# Substitutions in a nanobody designed against acyl-CoA-binding protein

The target is acyl-CoA-binding protein from Flavobacteriaceae: MDSLDKEFEEAYTKISEEAINLPPDVMLRIYAYYKQATQGLSHKDFENMSQSLKNSFKFNAWTQVSHLSTEEAKREYIKIAHEIFKEN

The starting nanobody, numbered sequentially like the target and not by an antibody scheme: QVQLVESGGGSVQAGGSLRLSCAASGKITSFMAMGWFRQAPGKEREGVAALGVFGGDTYYADSVKGRFTVSLDNAKNTVYLQMNSLKPEDTALYYCAAARYDFDLNLKEETYNYWGQGTQVTVSA

Backbone model:
Amino acid sequence: MDSLDKEFEEAYTKISEEAINLPPDVMLRIYAYYKQATQGLSHKDFENMSQSLKNSFKFNAWTQVSHLSTEEAKREYIKIAHEIFKEN
Amino acid sequence: QVQLVESGGGSVQAGGSLRLSCAASGKITSFMAMGWFRQAPGKEREGVAALGVFGGDTYYADSVKGRFTVSLDNAKNTVYLQMNSLKPEDTALYYCAAARYDFDLNLKEETYNYWGQGTQVTVSA
């Protein structure tokens, strides 16, 4: 496991266990970067989606970051985690 | 802060149907996932079904696939479990649960932060 993957896994765990009371827009961006980092949005995935999912806030957020590479999305996820847990 | 209240449990003969409801006291968008778990007498609690709040994706235990359907009514802050073709082995105390974060929708208890009190479902042969 390389350093980026380790940092991403740590950020995922910390967000999952400790991040509470976040605004919906922040939660949606966390979701979007995670999905882009672990899966990505392909043409095939789009064609297989239900219309309900395609109309959702989660899908809209994901499409906004779908241009990022896996590595770029992991870095953005880690950045959000640092911002959440380092505010004073 | 968040309260989950299940309803709709009861007794039914095998082959019958029931619909469980879980009303959330806070905004449903405080969670990424809602799930249903069950515990039969003398057994460990097991996951039944889960639903992604922001995407509408679902995940089902193999034992209930094709028979149970989980759904969400955002306007009512309520999650439903439609249970069809019920079997005696579905007899259990059914719990509603919510997860703040669940990026890969799953039925792992440790993912879920909030739990209801449970509603009893009894399926007679």
């Amino acid at each position: 496991m390389d350093s980026l993957d380790k940092e991403f896994e740590e950020a995922y765990t910390k967000i999952s266990e400790e991040a509470i009371n976040l605004p919906p827009d922040v939660m949606l961006r966390i979701y979007a970067y995670y999905k882009q980092a672990t899966q990505g949005l392909s043409h095939k995935d789009f064609e297989n989606m239900s219309q309900s999912l395609k109309n959702s806030f989660k899908f809209n957020a994901w499409t906004q970051v779908s241009h990022l590479s896996t590595e770029e999305a992991k870095r953005e996820y880690i950045k959000i985690a640092h911002e959440i847990f380092k505010e004073n | 802060q968040v309260q989950l209240v299940e309803s709709g449990g009861g007794s039914v003969q095998a082959g019958g149907s029931l619909r469980l409801s879980c009303a959330a006291s806070g905004k449903i968008t405080s969670f990424m996932a809602m799930g249903w778990f069950r515990q039969a007498p003398g057994k460990e609690r097991e996951g039944v079904a889960a639903l992604g709040v922001f995407g509408g994706d679902t995940y089902y235990a193999d034992s209930v696939k094709g028979r149970f359907t989980v759904s969400l009514d955002n306007a009512k802050n309520t999650v439903y479990l439609q249970m069809n073709s019920l079997k005696p082995e579905d007899t259990a105390l059914y719990y509603c649960a919510a997860a703040r974060y669940d990026f890969d929708l799953n039925l792992k208890e440790e993912t879920y932060n909030y739990w209801g009190q449970g509603t009893q479902v009894t399926v007679s042969a």

Every structure here is predicted, and every binding outcome is inferred from those predictions rather than measured.

1. M32L replaces a methionine in the binder's CDR1. The starting design has no reliable pose on the target, so M32 has no known contacts. What is the predicted verdict on this substitution? It is unfavorable, with weaker binding expected. The variant has no reliable pose either, so contacts cannot explain the difference. The starting design remains the current lead.

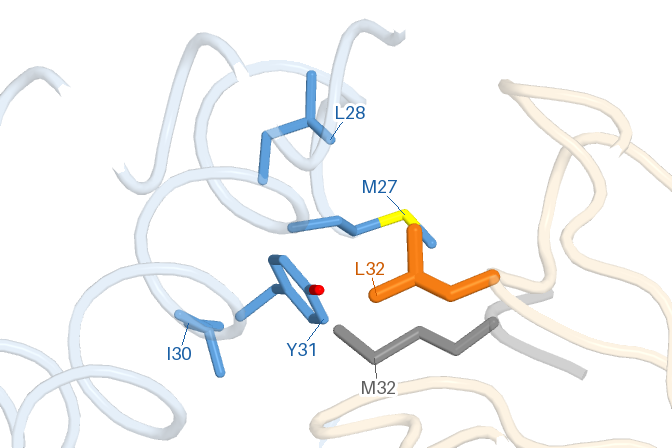
M32L near target M27, L28, I30 and Y31, with the old side chain in gray, the new one in orange and the target's residues in blue. Throughout, dashed lines are the polar contacts of just the one model drawn; the text goes by what most predictions agree on, which may be fewer bonds.

2. Y101F removes the hydroxyl from a CDR3 tyrosine, whose contacts are likewise unknown. Is predicted binding impaired? Not at all; it is enhanced. A credible pose appears, with F101 against target I15, A19, L22, M27 and I30. These nonpolar residues come from two helices and the loop between them, and a plain phenyl ring probably settles among them more easily than one with a hydroxyl to accommodate. Y101F is carried forward.

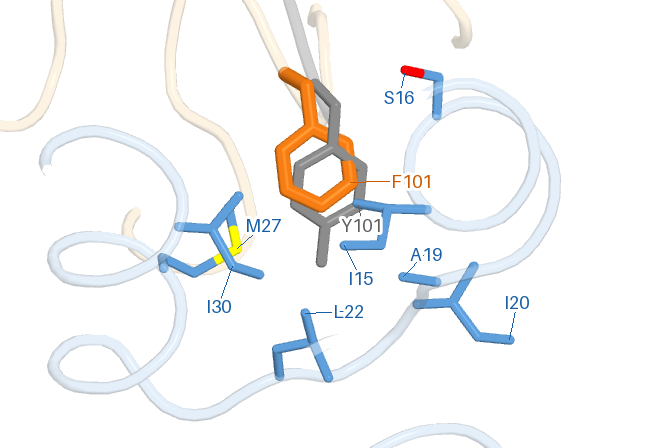
Y101F with target I15, S16, A19, I20, L22, M27 and I30.

3. F103L alters a CDR3 residue whose ring lies against target Y12, I30, Y31 and Y34 and whose backbone hydrogen-bonds to target K35. What happens to complex formation? It is predicted to be disfavored. The model can no longer place the binder with confidence. Leucine is hydrophobic too, but it probably lacks the broad, flat face that suits a site lined with tyrosines. F103 stays.

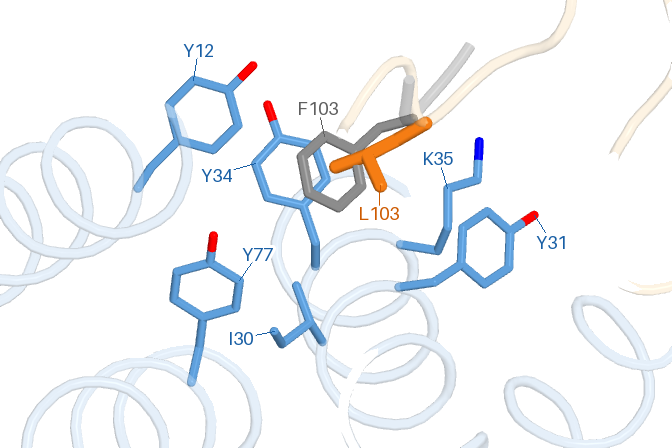
F103L with target Y12, I30, Y31, Y34, K35 and Y77.

4. F101L puts leucine in place of the CDR3 ring that touches target I15, A19, L22, M27 and I30. Does the variant bind more tightly than the current lead in the model? No, less tightly. It has no dependable pose, which suggests that a nonpolar side chain is not enough here and that the size and shape of the ring matter. The current lead keeps F101.

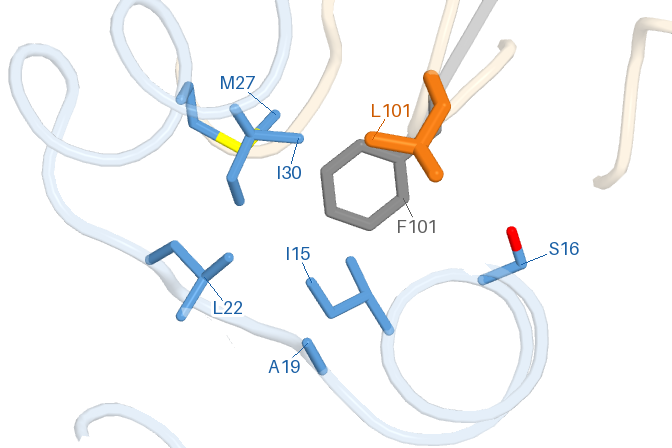
F101L with target I15, S16, A19, L22, M27 and I30.

5. F103Y adds a hydroxyl to the CDR3 ring that sits among target Y12, I30, Y31 and Y34, at the position whose backbone bonds to target K35. How is binding expected to respond? Very favorably, with a large predicted gain. Y103 keeps those ring contacts and forms a hydrogen bond to target Y77, although the backbone bond to K35 is not seen in this model. Binder T29 also comes to rest on target P24. The likely lesson is that a hydroxyl pays when the ring keeps its packing and a polar partner lies within reach. The current lead is now Y101F/F103Y.

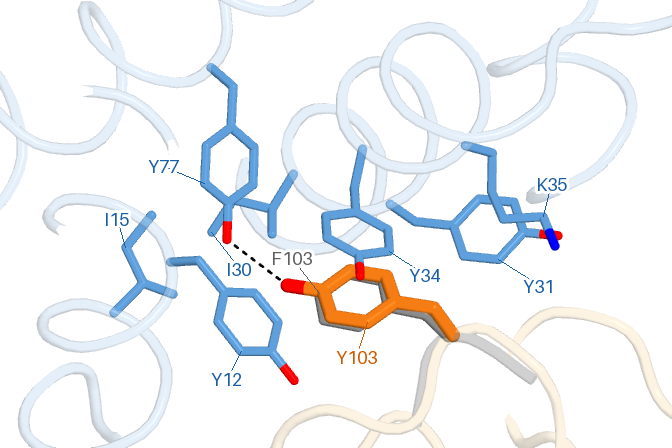
F103Y with target Y12, I15, I30, Y31, Y34, K35 and Y77.

6. S30Y puts a large aromatic residue in place of a CDR1 serine that only grazes target N21 and M27. Does modelled binding suffer? Yes, severely. The tyrosine grazes the same residues and adds no real packing. Meanwhile binder R100 loses its hydrogen bond to the backbone of target S16 and its contact with I20, and binder F101 comes away from target A19. The extra bulk seems to disturb the way CDR3 sits on the target's loop. S30 is retained.

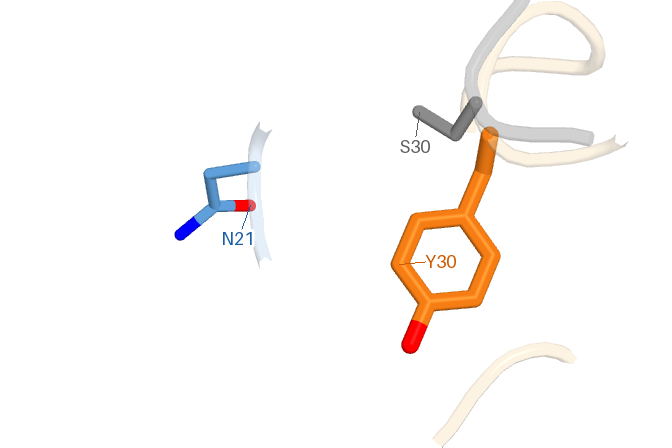
S30Y beside target N21.

7. R100K exchanges one positive residue for another in CDR3. The arginine hydrogen-bonds to the backbone of target S16, E17 and A19, where a helix ends, and leans on I20. What is the outcome for complex formation? It is predicted to be strongly disfavored. Lysine keeps the bonds to S16 and A19 but loses E17 and I20. Binder F54 also parts from target K58, and binder F101 from target L22. Charge alone appears insufficient: arginine's flat guanidinium group can reach several backbone carbonyls at once while offering a surface for packing, which lysine's amine does less well. R100 stays.

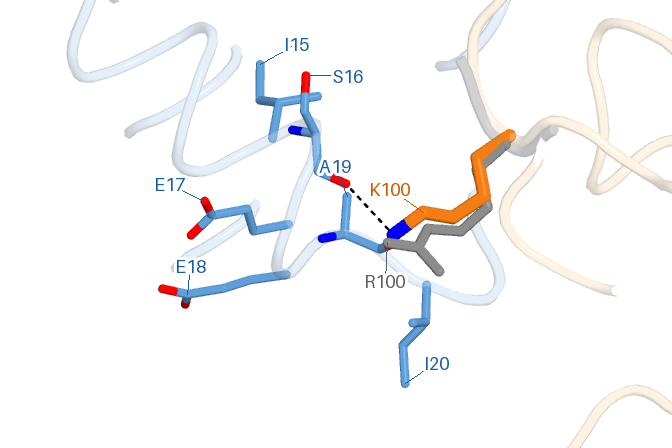
R100K with target I15, S16, E17, E18, A19 and I20.

8. Y103S shortens the CDR3 residue that nestles among target Y12, I30, Y31 and Y34 and hydrogen-bonds to Y77. Is this variant predicted to hold the target more tightly than the current lead? No, far less tightly. S103 touches target Y34 and makes backbone hydrogen bonds to Y31 and K35, but the Y77 bond is gone and the pose shifts. Binder F31 moves onto target I15, M27 and I30, while binder T29 leaves target P24 and binder M32 leaves target M27 and Y31. A hydroxyl apparently helps only with a ring to fill the site and carry it to Y77. The current lead keeps Y103.

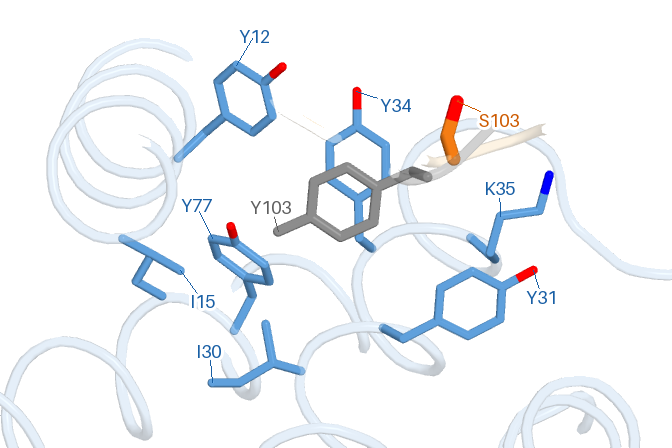
Y103S with target Y12, I15, I30, Y31, Y34, K35 and Y77.

9. D57Q neutralizes and lengthens a CDR2 aspartate that rests on target L53 and forms a salt bridge with target K58. What verdict does the model give? An unfavorable one: predicted binding is weaker. Q57 hydrogen-bonds to target Y31 instead, and binder F54 trades target P24 and K58 for Y31. Binder N74 meets target S50 and binder D104 bonds to target Q39, but binder R100 loses its bond to target S16. The salt bridge probably holds CDR2 in position, and the new contacts do not seem to repay its loss. D57 is kept.

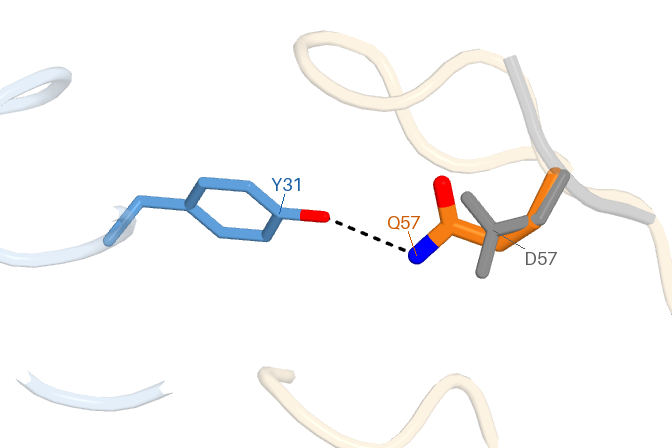
D57Q near target Y31, with the old binder laid onto the new pose.

10. F101L is now tried with Y103 present, in a design where this CDR3 phenylalanine contacts target I15, S16, A19, L22, M27 and I30. Is binding impaired in the prediction? Yes, greatly. This time there is a pose to inspect, and L101 reaches only target I15 and S16. Binder T29 and F54 also lose their contacts with target P24 and K58, respectively. Leucine looks too small to span the patch from one helix to the other, which fits round 4. The current lead is unchanged.

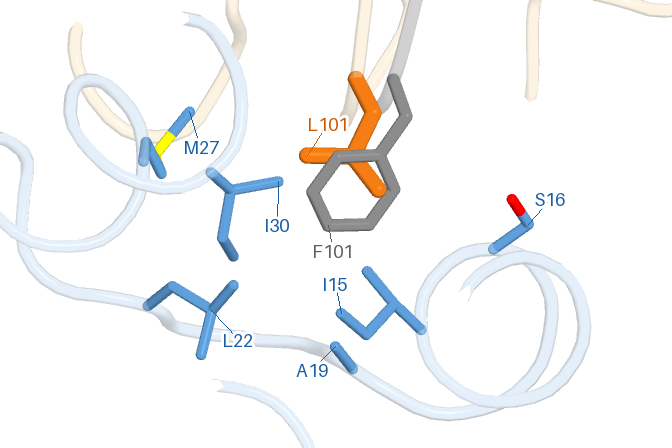
F101L in the Y103 background, with target I15, S16, A19, L22, M27 and I30.

11. F31L replaces a CDR1 phenylalanine that just brushes target M27. How should complex formation change? It is predicted to become much less favorable. L31 has no lasting contact with the target. Binder M32 and D102 both pick up target K58, the latter through a salt bridge, while binder T29 loses target P24 and binder F101 loses target L22. Since F31 itself contributes so little contact, it may work by supporting the shape of the binding loops. F31 remains.

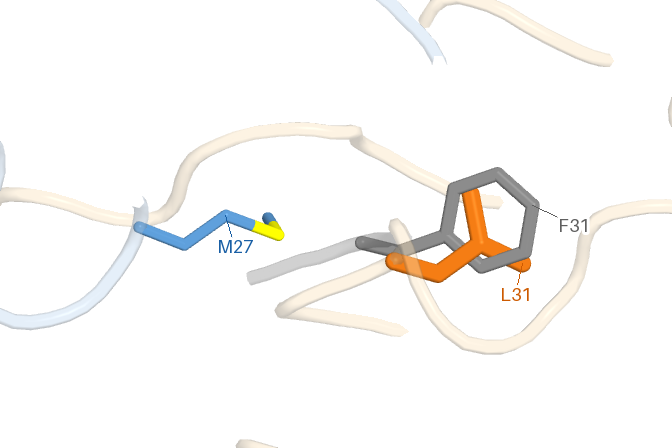
F31L beside target M27.

12. Y114F removes the hydroxyl from a tyrosine late in CDR3 that makes only glancing contact with target I20. Is the variant expected to bind more tightly than the current lead? No, much less tightly. F114 makes no persistent contact with the target, and the contacts do not account for so large a drop. A role for the hydroxyl within the binder is possible but not shown. Y114 stays.

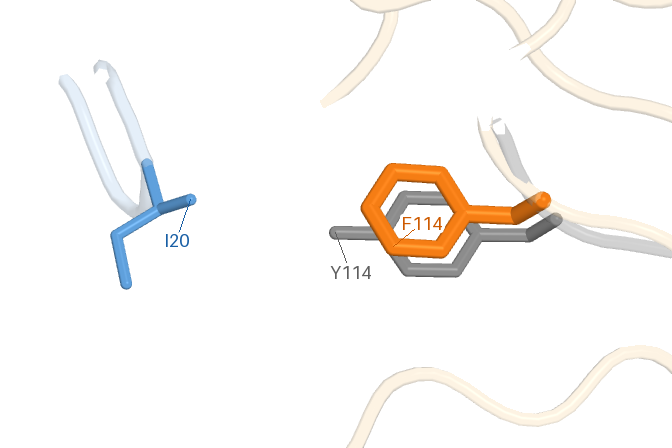
Y114F beside target I20.

13. D102S removes a negative charge from CDR3, between F101 and Y103, at a position with no consistent target contact. What is the predicted verdict? It is favorable, with stronger binding expected. S102 has no consistent contact either. The visible change is in CDR2, where binder F54 gives up its packing against target K58 and forms backbone-to-backbone hydrogen bonds with target F57 and K58. The benefit is probably indirect, perhaps because a smaller, neutral residue lets the loops settle differently. The current lead becomes Y101F/D102S/F103Y.

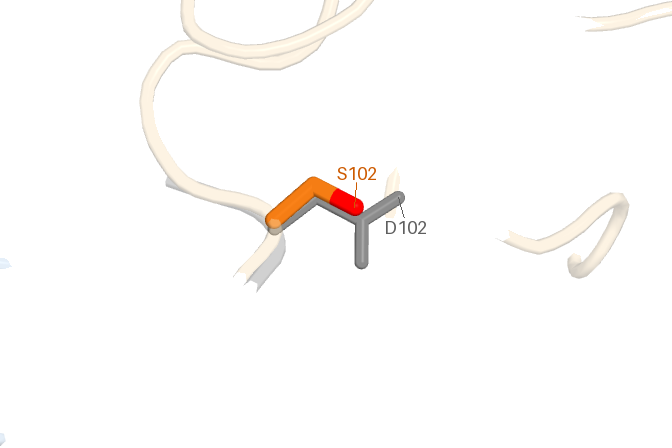
D102S, with no target residue close enough to be drawn.

14. G55L adds a side chain to a CDR2 glycine that skims target S52, L53, S56 and K58. Does the substitution harm predicted binding? Yes, by a wide margin. L55 and binder F54 both lie against target Y31, and binder D104 bonds to target Q39, but F54 loses target P24 and its backbone bonds to target F57 and K58. Glycine probably allows the close approach or backbone shape that those bonds need. As in round 9, a move of CDR2 toward target Y31 accompanies a poorer prediction. G55 is retained.

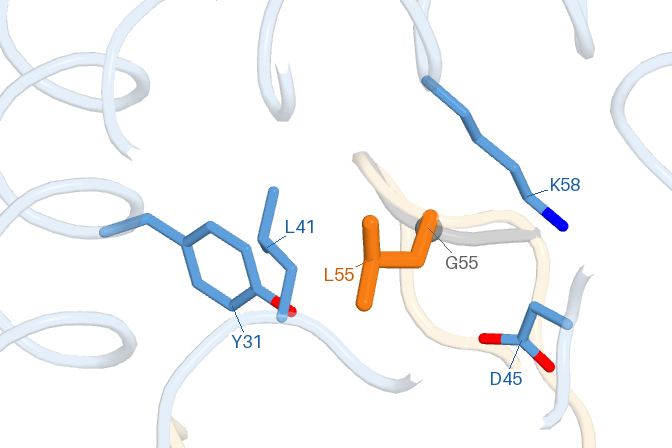
G55L with target Y31, L41, D45 and K58, the old binder being laid onto the new pose.

15. M32V puts a short, branched residue in place of the CDR1 methionine, which now lies along target M27, I30 and Y31. What follows for complex formation? It is predicted to be heavily disfavored. No trustworthy pose remains. Methionine's long, flexible chain probably fits this helix face in a way that branched side chains cannot, a reading consistent with the leucine of round 1. The current lead keeps M32.

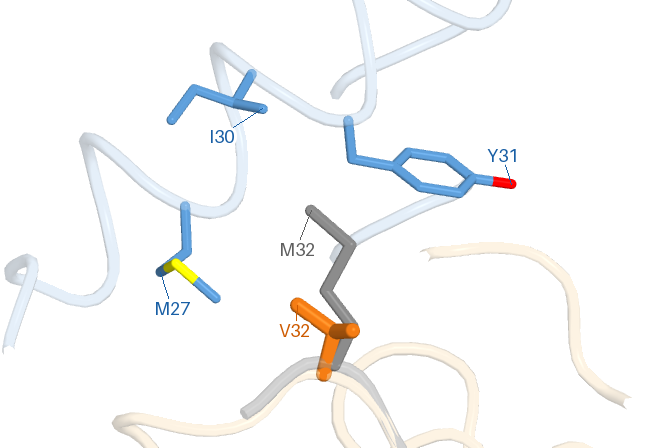
M32V with target M27, I30 and Y31, the variant being laid onto the earlier design's pose.

16. F101Y restores the original tyrosine in CDR3, where phenylalanine covers target I15, S16, A19, L22, M27 and I30. Does the model have this variant binding more tightly than the current lead? No, far less tightly. Y101 still touches target I15, S16, M27 and I30 and gains a hydrogen bond to the backbone of A19, but it no longer packs against A19 or L22. Satisfying the hydroxyl seems to cost the ring its close fit to the loop, in agreement with round 2. F101 stays.

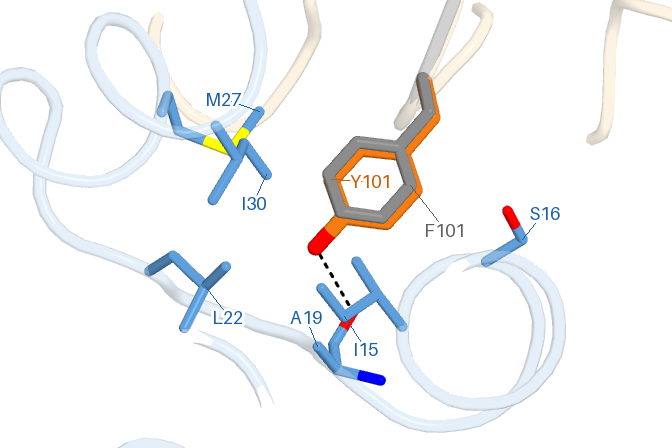
F101Y with target I15, S16, A19, L22, M27 and I30.

The best design overall is Y101F/D102S/F103Y, which has a confidently modelled interface and is predicted to bind far better than the start: QVQLVESGGGSVQAGGSLRLSCAASGKITSFMAMGWFRQAPGKEREGVAALGVFGGDTYYADSVKGRFTVSLDNAKNTVYLQMNSLKPEDTALYYCAAARFSYDLNLKEETYNYWGQGTQVTVSA

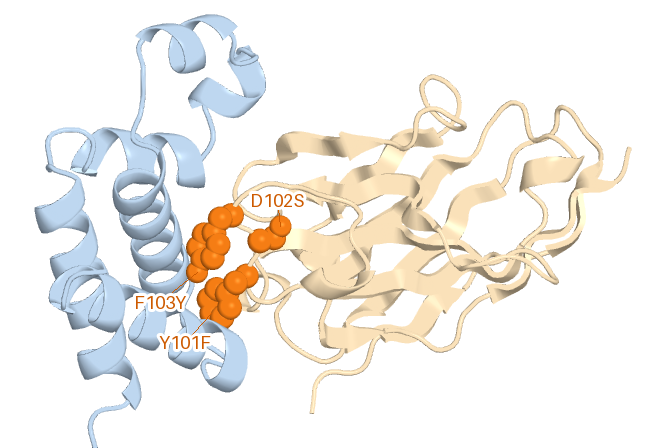
The whole final complex, with the target in pale blue, the binder in pale orange and the side chains that differ from the start as orange spheres.

Against this target, the predictions favor two different aromatic residues in CDR3. Binder position 101 does best with phenylalanine, spanning the largely nonpolar patch of target I15, A19, L22, M27 and I30. Position 103 does best with tyrosine, which packs among target Y12, I30, Y31 and Y34 and bonds to Y77. On either side, binder R100 holds the target backbone at S16 and A19, and binder D104 forms a salt bridge with target K35. Between the rings, serine is preferred to aspartate.

In CDR1, the models favor methionine at 32 against target M27, I30 and Y31. In CDR2, they favor glycine at 55 and an aspartate at 57 to pair with target K58. Binder F54 lies on target P24, M27 and L28 and bonds to the backbone of F57 and K58, and binder T29 also rests on P24. T29, F54 and D104 were never varied, so their importance is inferred from contacts alone.

The predictions argue against shrinking either CDR3 ring, a hydroxyl at 101, lysine at 100, branched residues at 32, loss of the charge at 57, and bulk at 30 or 55. They also favor keeping binder F31 and Y114, which make little contact with the target yet are costly to replace even with similar residues.